User: The target is a GLUG domain-containing protein from a marine sediment metagenome: MIPRLKRIKKRELTGDCSGLYGLHDGIHGLCTGAYGNCTHIFGDITHITGCVDGLCGGISGLKDCVTGVIGRATGISGPCTGLQGDFDDCRISEEQRNFGISISELIER

The starting nanobody, numbered sequentially along its chain, is: QVQLVESGGGSVQAGGSLRLSCAASGNTSGIYKMGWFRQGPGKEREGVASINTGDGSTYYTDSVKGRFTISQDNAKNTIYLQMNSLKPEDTAMYFCAGVDKYRTSYDTKSYFDYWGRGTQVTVSS

Folding the sequences together gives this model.
């Protein structure tokens, strides 16, 4: 037999992660300023702060304070500070998530 | 950094075919999704097709399903868009784009991190 499997190099959380709880094996990056249950999120947490409770999916596109924003974040990008609501209520199609959608398009007028 | 260079655009009669290429160079190790967007005259830019470079899964916008095929050559860091049964409404500037899992820039306008300069496709009736 020939060993050909490679161990995937795991990205680590850095910074002050004391406020995060739950399963965090899907997230990486600088966690300082973020807190809450990270069980259902994955991606790069470096650019967000605030409460991650209620978020799920890929959060790498989100930026700034996410407190008050919940739902499936996959494919969504942009600043969250001062927003509240549920991404699941925005009726975002899988095509929109796959090609990306800006938070600015999700804000009520 | 990362550069995306499109090629293969041109003019063709309706019903014809074209094959677009997009070569990625630079630090490409973090790219996990690539795709094609297009922008026609007086229209907003729209997604056309995407591929997850890891598992090869693909997605197509409805207007191109059955006519366009996205594929990849991981050895060359290149994706392709095979465009068959072309229609005049397919006329657009076609852009290659990529998503990086290590996102380091603060850009609020787009989910995709890297963009090519585009290649023109013109379909005459």
């Amino acid at each position: 037999m020939i060993p050909r499997l490679k161990r995937i190099k795991k990205r680590e959380l850095t910074g002050d992660c004391s406020g995060l709880y739950g399963l965090h094996d899907g997230i990486h990056g600088l966690c300082t300023g973020a807190y809450g249950n990270c069980t259902h999120i994955f991606g790069d947490i470096t650019h967000i702060t605030g409460c991650v409770d209620g978020l799920c999916g890929g959060i790498s596109g989100l930026k700034d304070c996410v407190t008050g924003v919940i739902g499936r974040a996959t494919g969504i990008s942009g600043p969250c500070t001062g927003l509240q609501g549920d991404f699941d209520d925005c009726r975002i199609s899988e095509e929109q998530r796959n090609f990306g959608i800006s938070i600015s398009e999700l804000i009520e007028r | 950094q990362v550069q995306l260079v499109e090629s293969g655009g041109g003019s063709v009669q309706a019903g014809g075919s074209l094959r677009l290429s997009c070569a990625a160079s630079g630090n490409t190790s973090g790219i996990y999704k690539m795709g094609w967007f297009r922008q026609g005259p007086g229209k907003e830019r729209e997604g056309v097709a995407s591929i997850n470079t890891g598992d090869g899964s693909t997605y197509y916008t409805d207007s191109v399903k059955g006519r366009f095929t996205i594929s990849q050559d991981n050895a060359k860091n290149t994706i392709y868009l095979q465009m068959n049964s072309l229609k005049p409404e397919d006329t657009a500037m076609y852009f290659c784009a990529g998503v990086d899992k290590y996102r380091t820039s603060y850009d609020t306008k787009s989910y995709f991190d890297y963009w090519g300069r585009g290649t023109q496709v013109t379909v005459s009736s």

Where do they meet?

Advisor: The nanobody's K33, F37, S50, Y59, T61 and F112 gather around target helix residues E95, N98 and F99. Its CDR3 also reaches target loops at R11, S60 and G75 to P79. All structures and binding effects here are computed, not measured.

User: What do the nanobody mutations Y106F and D107G do? In CDR3, Y106 grazes target K63 and D64, while D107 has no steady partner.

Advisor: They bring a large predicted loss, and the mutant cannot be placed reliably. Such sparse contacts don't explain it, though glycine may loosen the loop.

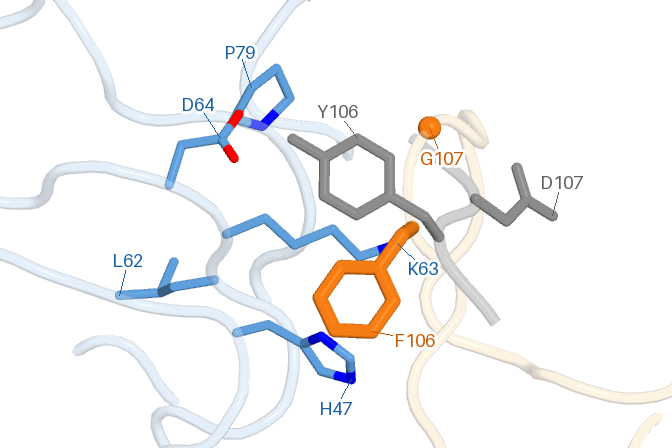
Y106F and D107G are overlaid on the starting pose near target K63 and D64, with old side chains gray, new ones orange and target residues blue. Here and below, any dashes link polar atoms that lie close in one sampled model; the text goes by what most predictions agree on, which may be fewer bonds.

User: And Y59I with K101R? Y59, in CDR2, lies against target E95, N98 and F99 and hydrogen-bonds to E95's backbone. K101, in CDR3, brushes target H28 and D44.

Advisor: Predicted affinity is much lower, with no dependable pose. Isoleucine may cover the helix less well than a flat ring, but either mutation could be responsible.

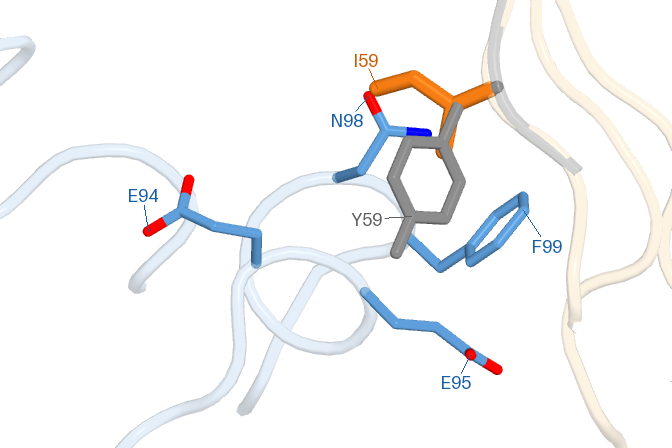
Y59I is overlaid on the starting pose beside target E95, N98 and F99.

User: What about K33L with R103Y? K33, in CDR1, hydrogen-bonds to target N98's backbone and side chain. R103, in CDR3, rests on target S60.

Advisor: The predicted loss is large, and the binding position becomes uncertain. Leucine's side chain cannot form hydrogen bonds, though the two effects aren't separable.

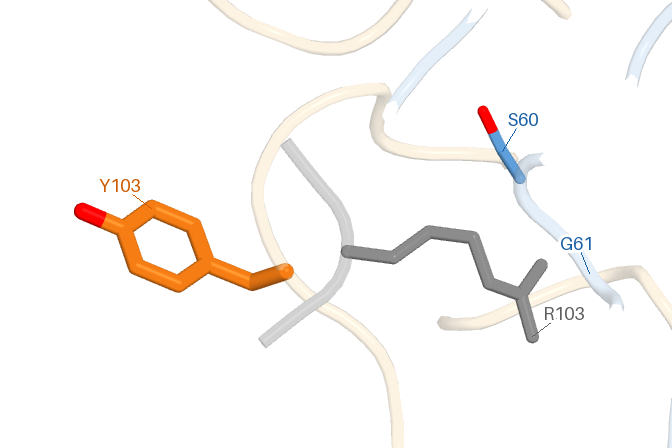
R103Y is overlaid on the starting pose near target S60 and G61.

User: Suppose R103D alone replaces that arginine against target S60?

Advisor: Predicted affinity falls sharply, without a trustworthy pose. A short, negative side chain probably suits this spot poorly, with the target's acidic D44 nearby.

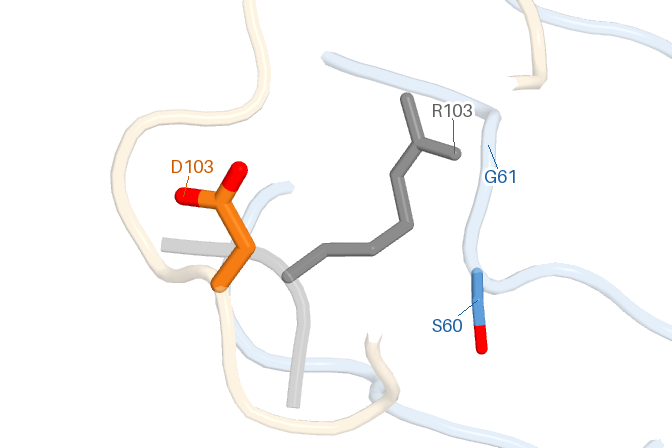
R103D is overlaid on the starting pose near target S60 and G61.

User: How about Y102K with R103F, where the old residues lean on target R11 and S60, respectively?

Advisor: This is a large predicted loss, with no clear placement. Lysine may repel target R11, and phenylalanine lacks arginine's charge and hydrogen-bond donors.

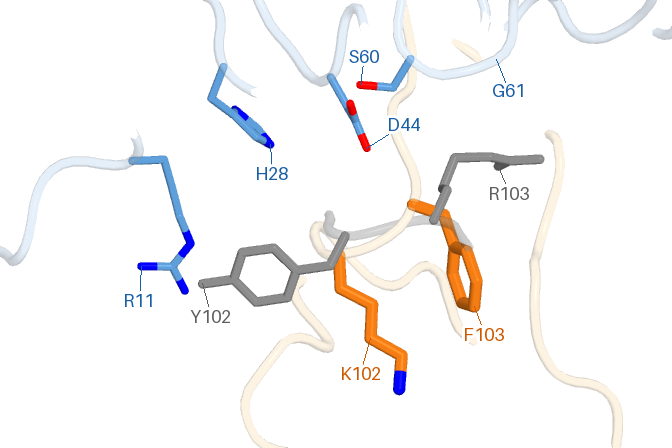
Y102K and R103F are overlaid on the starting pose near target R11 and S60.

User: Y111, in CDR3, lies across target G75, S77 and G100. What does Y111Q do?

Advisor: Predicted affinity is lower, and the pose is doubtful. Glycines leave backbone exposed, which a broad ring likely covers better than glutamine.

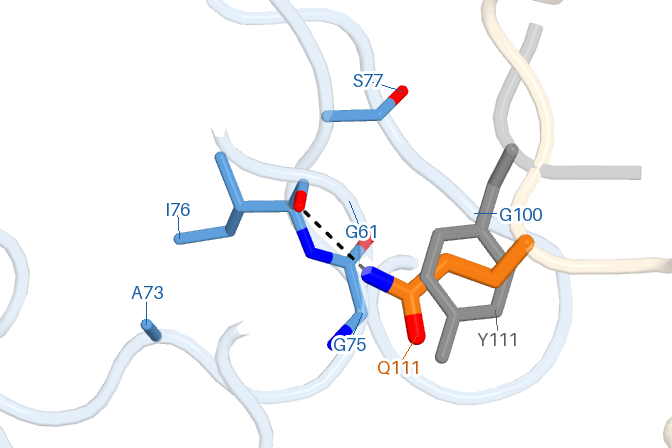
Y111Q is shown near target G75, S77 and G100.

User: What of Y106R with D107T, replacing the tyrosine skimming target K63 and D64 and its partnerless neighbor?

Advisor: A large predicted loss follows, with no settled pose. Arginine might repel target K63, or the loop may need the original residues for its shape.

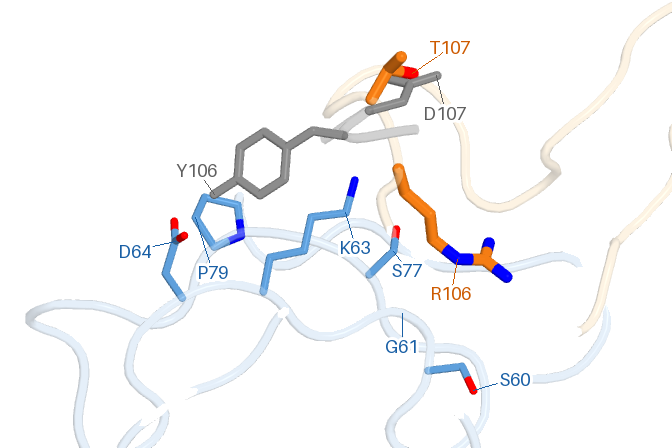
Y106R and D107T are overlaid on the starting pose near target K63 and D64.

User: And G54T with Y59F in CDR2? G54 has no steady contact, while Y59 covers the target helix and bonds to E95's backbone.

Advisor: The pair gives a predicted gain and becomes the working design. T54 finds no lasting partner. F59 gives up the hydrogen bond but lies against target E94 as well as E95, N98 and F99. The ring seems to matter more than its hydroxyl, though neither mutation can take sole credit.

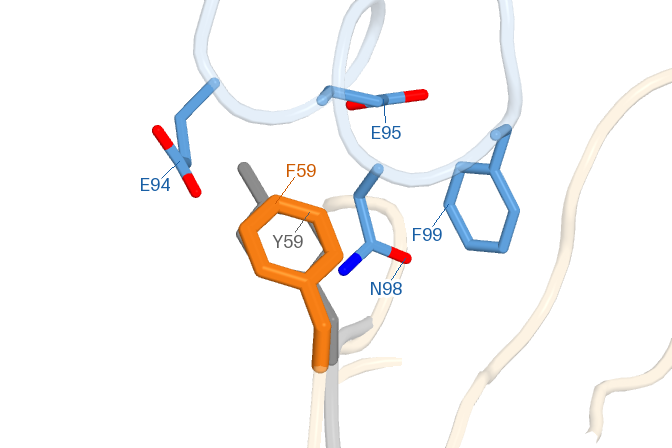
Y59F is shown beside target E94, E95, N98 and F99.

User: In that design, T108 in CDR3 sits against target G78. What happens with T108G?

Advisor: Predicted affinity is higher, so this is now the working design. G108 only skims target K63, S77 and G78, but hydrogen bonds appear elsewhere. The nanobody's R103 backbone bonds to target D44 and H47, and its Y106 to target G61's backbone. Glycine's small size and flexibility probably let the loop settle closer.

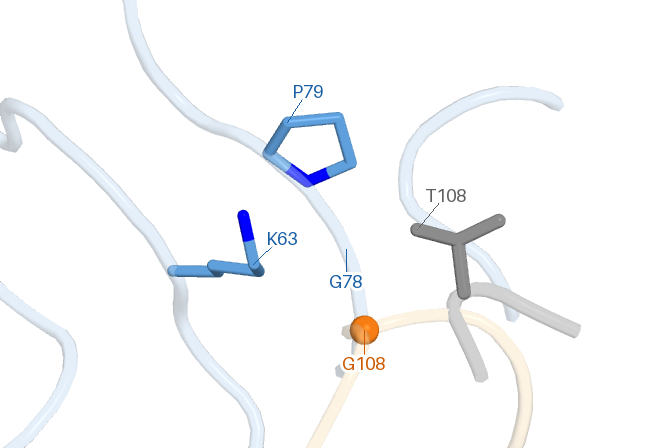
T108G is shown near target K63, G78 and P79.

User: D107 now brushes target K63. How does D107Y fare?

Advisor: It brings a predicted loss. Y107 makes no steady contact, and the neighboring Y106 loses both its hydrogen bond and its packing with target G61. Aspartate may help shape the loop.

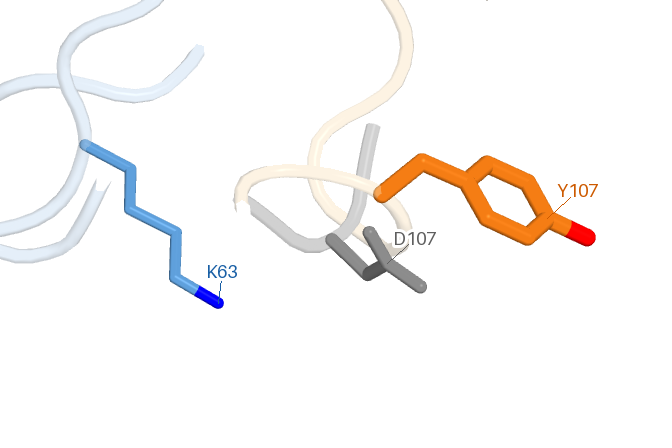
D107Y is shown near target K63.

User: What about F59Y with G108P? F59 covers the target helix, and G108 skims target K63, S77 and G78.

Advisor: Predicted affinity is far lower. Y59 regains the bond to target E95, and P108's backbone bonds to target S102, but the nanobody's R103 loses its hydrogen bonds to target D44 and S60. Rigid proline plausibly distorts the loop, although its effect isn't isolated.

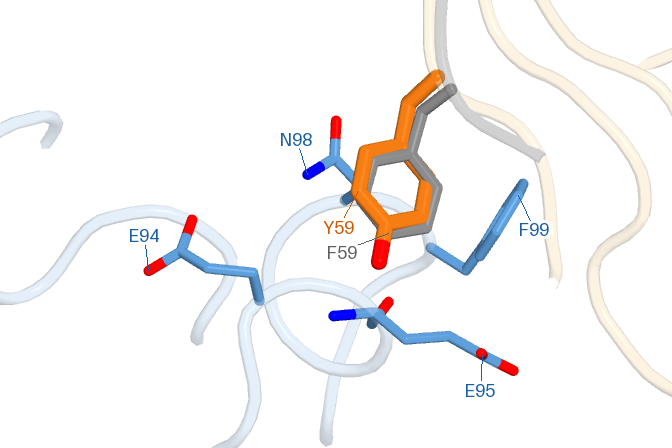
F59Y is shown beside target E94, E95, N98 and F99.

User: And T104G with K109R in CDR3? T104 lightly touches target H47, and K109 has no steady contact.

Advisor: Together they yield a predicted gain and are carried into the working design. G104's backbone hydrogen-bonds to target H47, while R109 still lacks a partner. Removing a side chain may let the backbone approach, but R109 could contribute too.

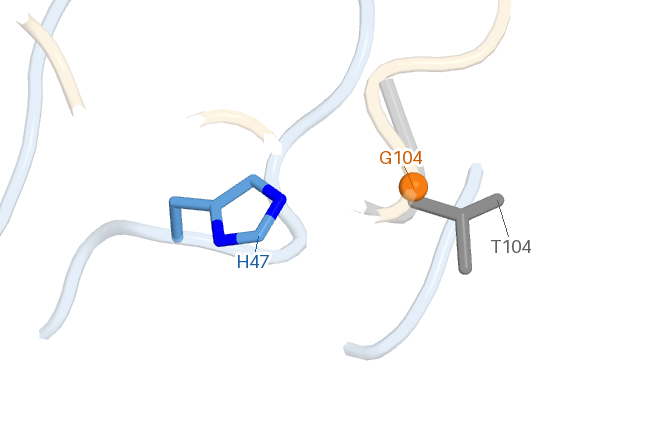
T104G is shown beside target H47.

User: What do R103K and D107S do? R103 now lies against target D44 and S60, bonds to S60's backbone, and uses its own backbone to bond to target D44 and H47. D107 grazes target K63.

Advisor: The result is a large predicted loss. K103 merely brushes target D44, and S107 still grazes K63. The nanobody's G104 and Y106 also lose their bonds to target H47 and G61. Positive charge alone may not replace arginine's branched hydrogen-bonding tip, though serine could also unsettle the loop.

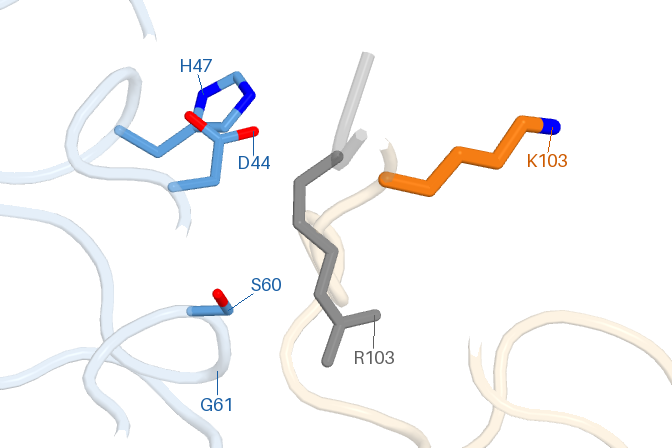
R103K is shown near target D44, H47, S60 and G61.

User: How about F59Y with R103Y, changing the ring on the target helix and the arginine bonded to target D44, H47 and S60?

Advisor: Predicted affinity drops steeply, and no reliable pose emerges. Losing arginine is the likelier cause, since the starting design holds a pose with Y59.

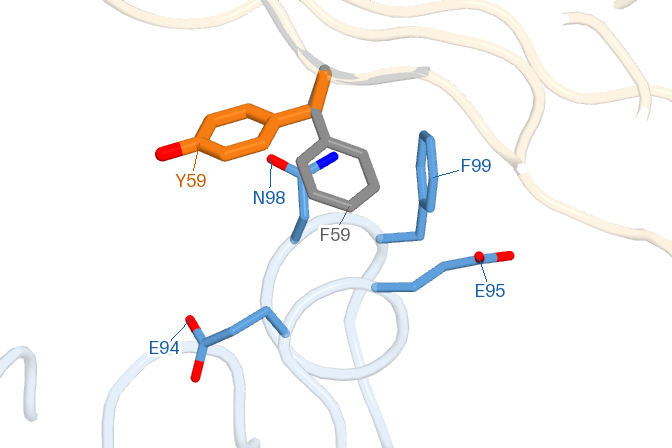
F59Y is overlaid on the earlier pose beside target E94, E95, N98 and F99.

User: And Y106K with F112N in CDR3? Y106 lies against target H47 and G61 and bonds to G61's backbone. F112 rests on target F99.

Advisor: The predicted loss is large, leaving the placement unresolved. Both aromatic rings give way to polar side chains, probably sacrificing packing at two separate patches.

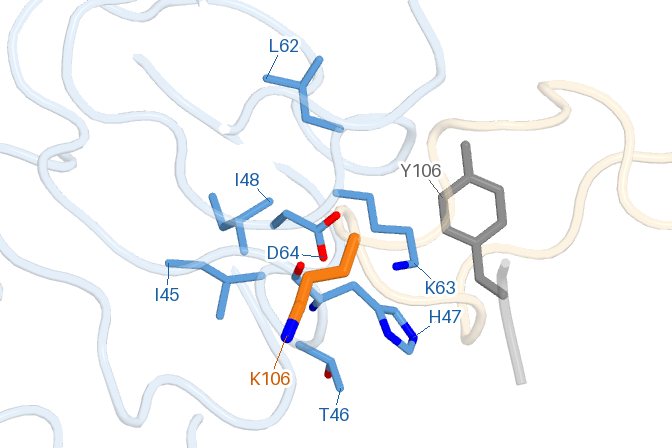
Y106K is overlaid on the earlier pose near target H47, L62 and K63.

User: What does G108Q do, at the glycine skimming target K63, S77 and G78?

Advisor: Predicted affinity is much lower. Q108 has no steady partner, the nanobody's R103 loses its hold on target D44, and its Y106 loses the bond to target G61. As with threonine and proline, anything larger than glycine seems to hinder the loop's fit.

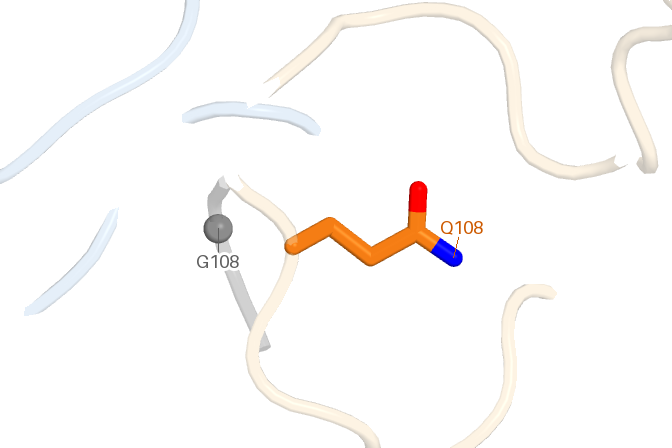
G108Q is shown with the earlier binder overlaid on the new pose.

User: Which design comes out best overall?

Advisor: The one carrying G54T, Y59F, T104G, T108G and K109R: QVQLVESGGGSVQAGGSLRLSCAASGNTSGIYKMGWFRQGPGKEREGVASINTTDGSTFYTDSVKGRFTISQDNAKNTIYLQMNSLKPEDTAMYFCAGVDKYRGSYDGRSYFDYWGRGTQVTVSS

Its predicted affinity is far higher than the starting design's, and its interface is modelled with confidence.

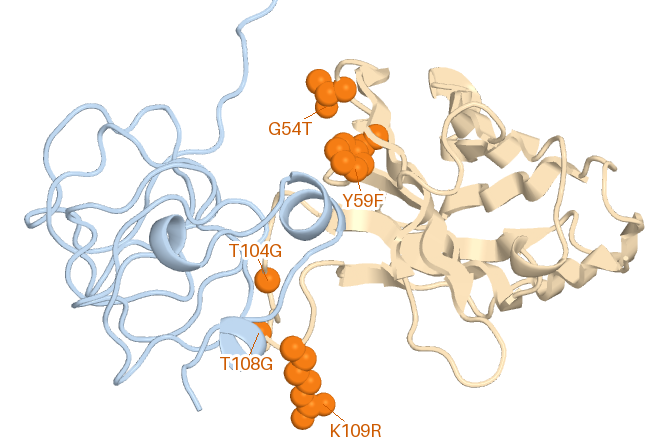
The final complex is shown with the target pale blue, the nanobody pale orange and the changed side chains as orange spheres.

User: So what does this target want from a binder?

Advisor: At the target helix, the predictions favor aromatic packing and polar partners. The nanobody's F59 covers E94, E95, N98 and F99, and its F37 and F112 also meet F99. Its K33 and S50 hydrogen-bond to N98, and its T61 to E95.

At the target loops, they favor a close-fitting CDR3. That means arginine at 103 against D44, H47 and S60, and tyrosines at 102 for R11 and H28, at 106 for H47 and G61, and at 111 for the glycine-rich patch. Glycine at 108, and probably at 104, appears to let the backbone form its hydrogen bonds.

They disfavor replacing R103, adding bulk at 108 and swapping the interface rings for non-aromatic side chains, though several of those swaps appear only in pairs. D107 also looks worth keeping, despite how little of the target it touches.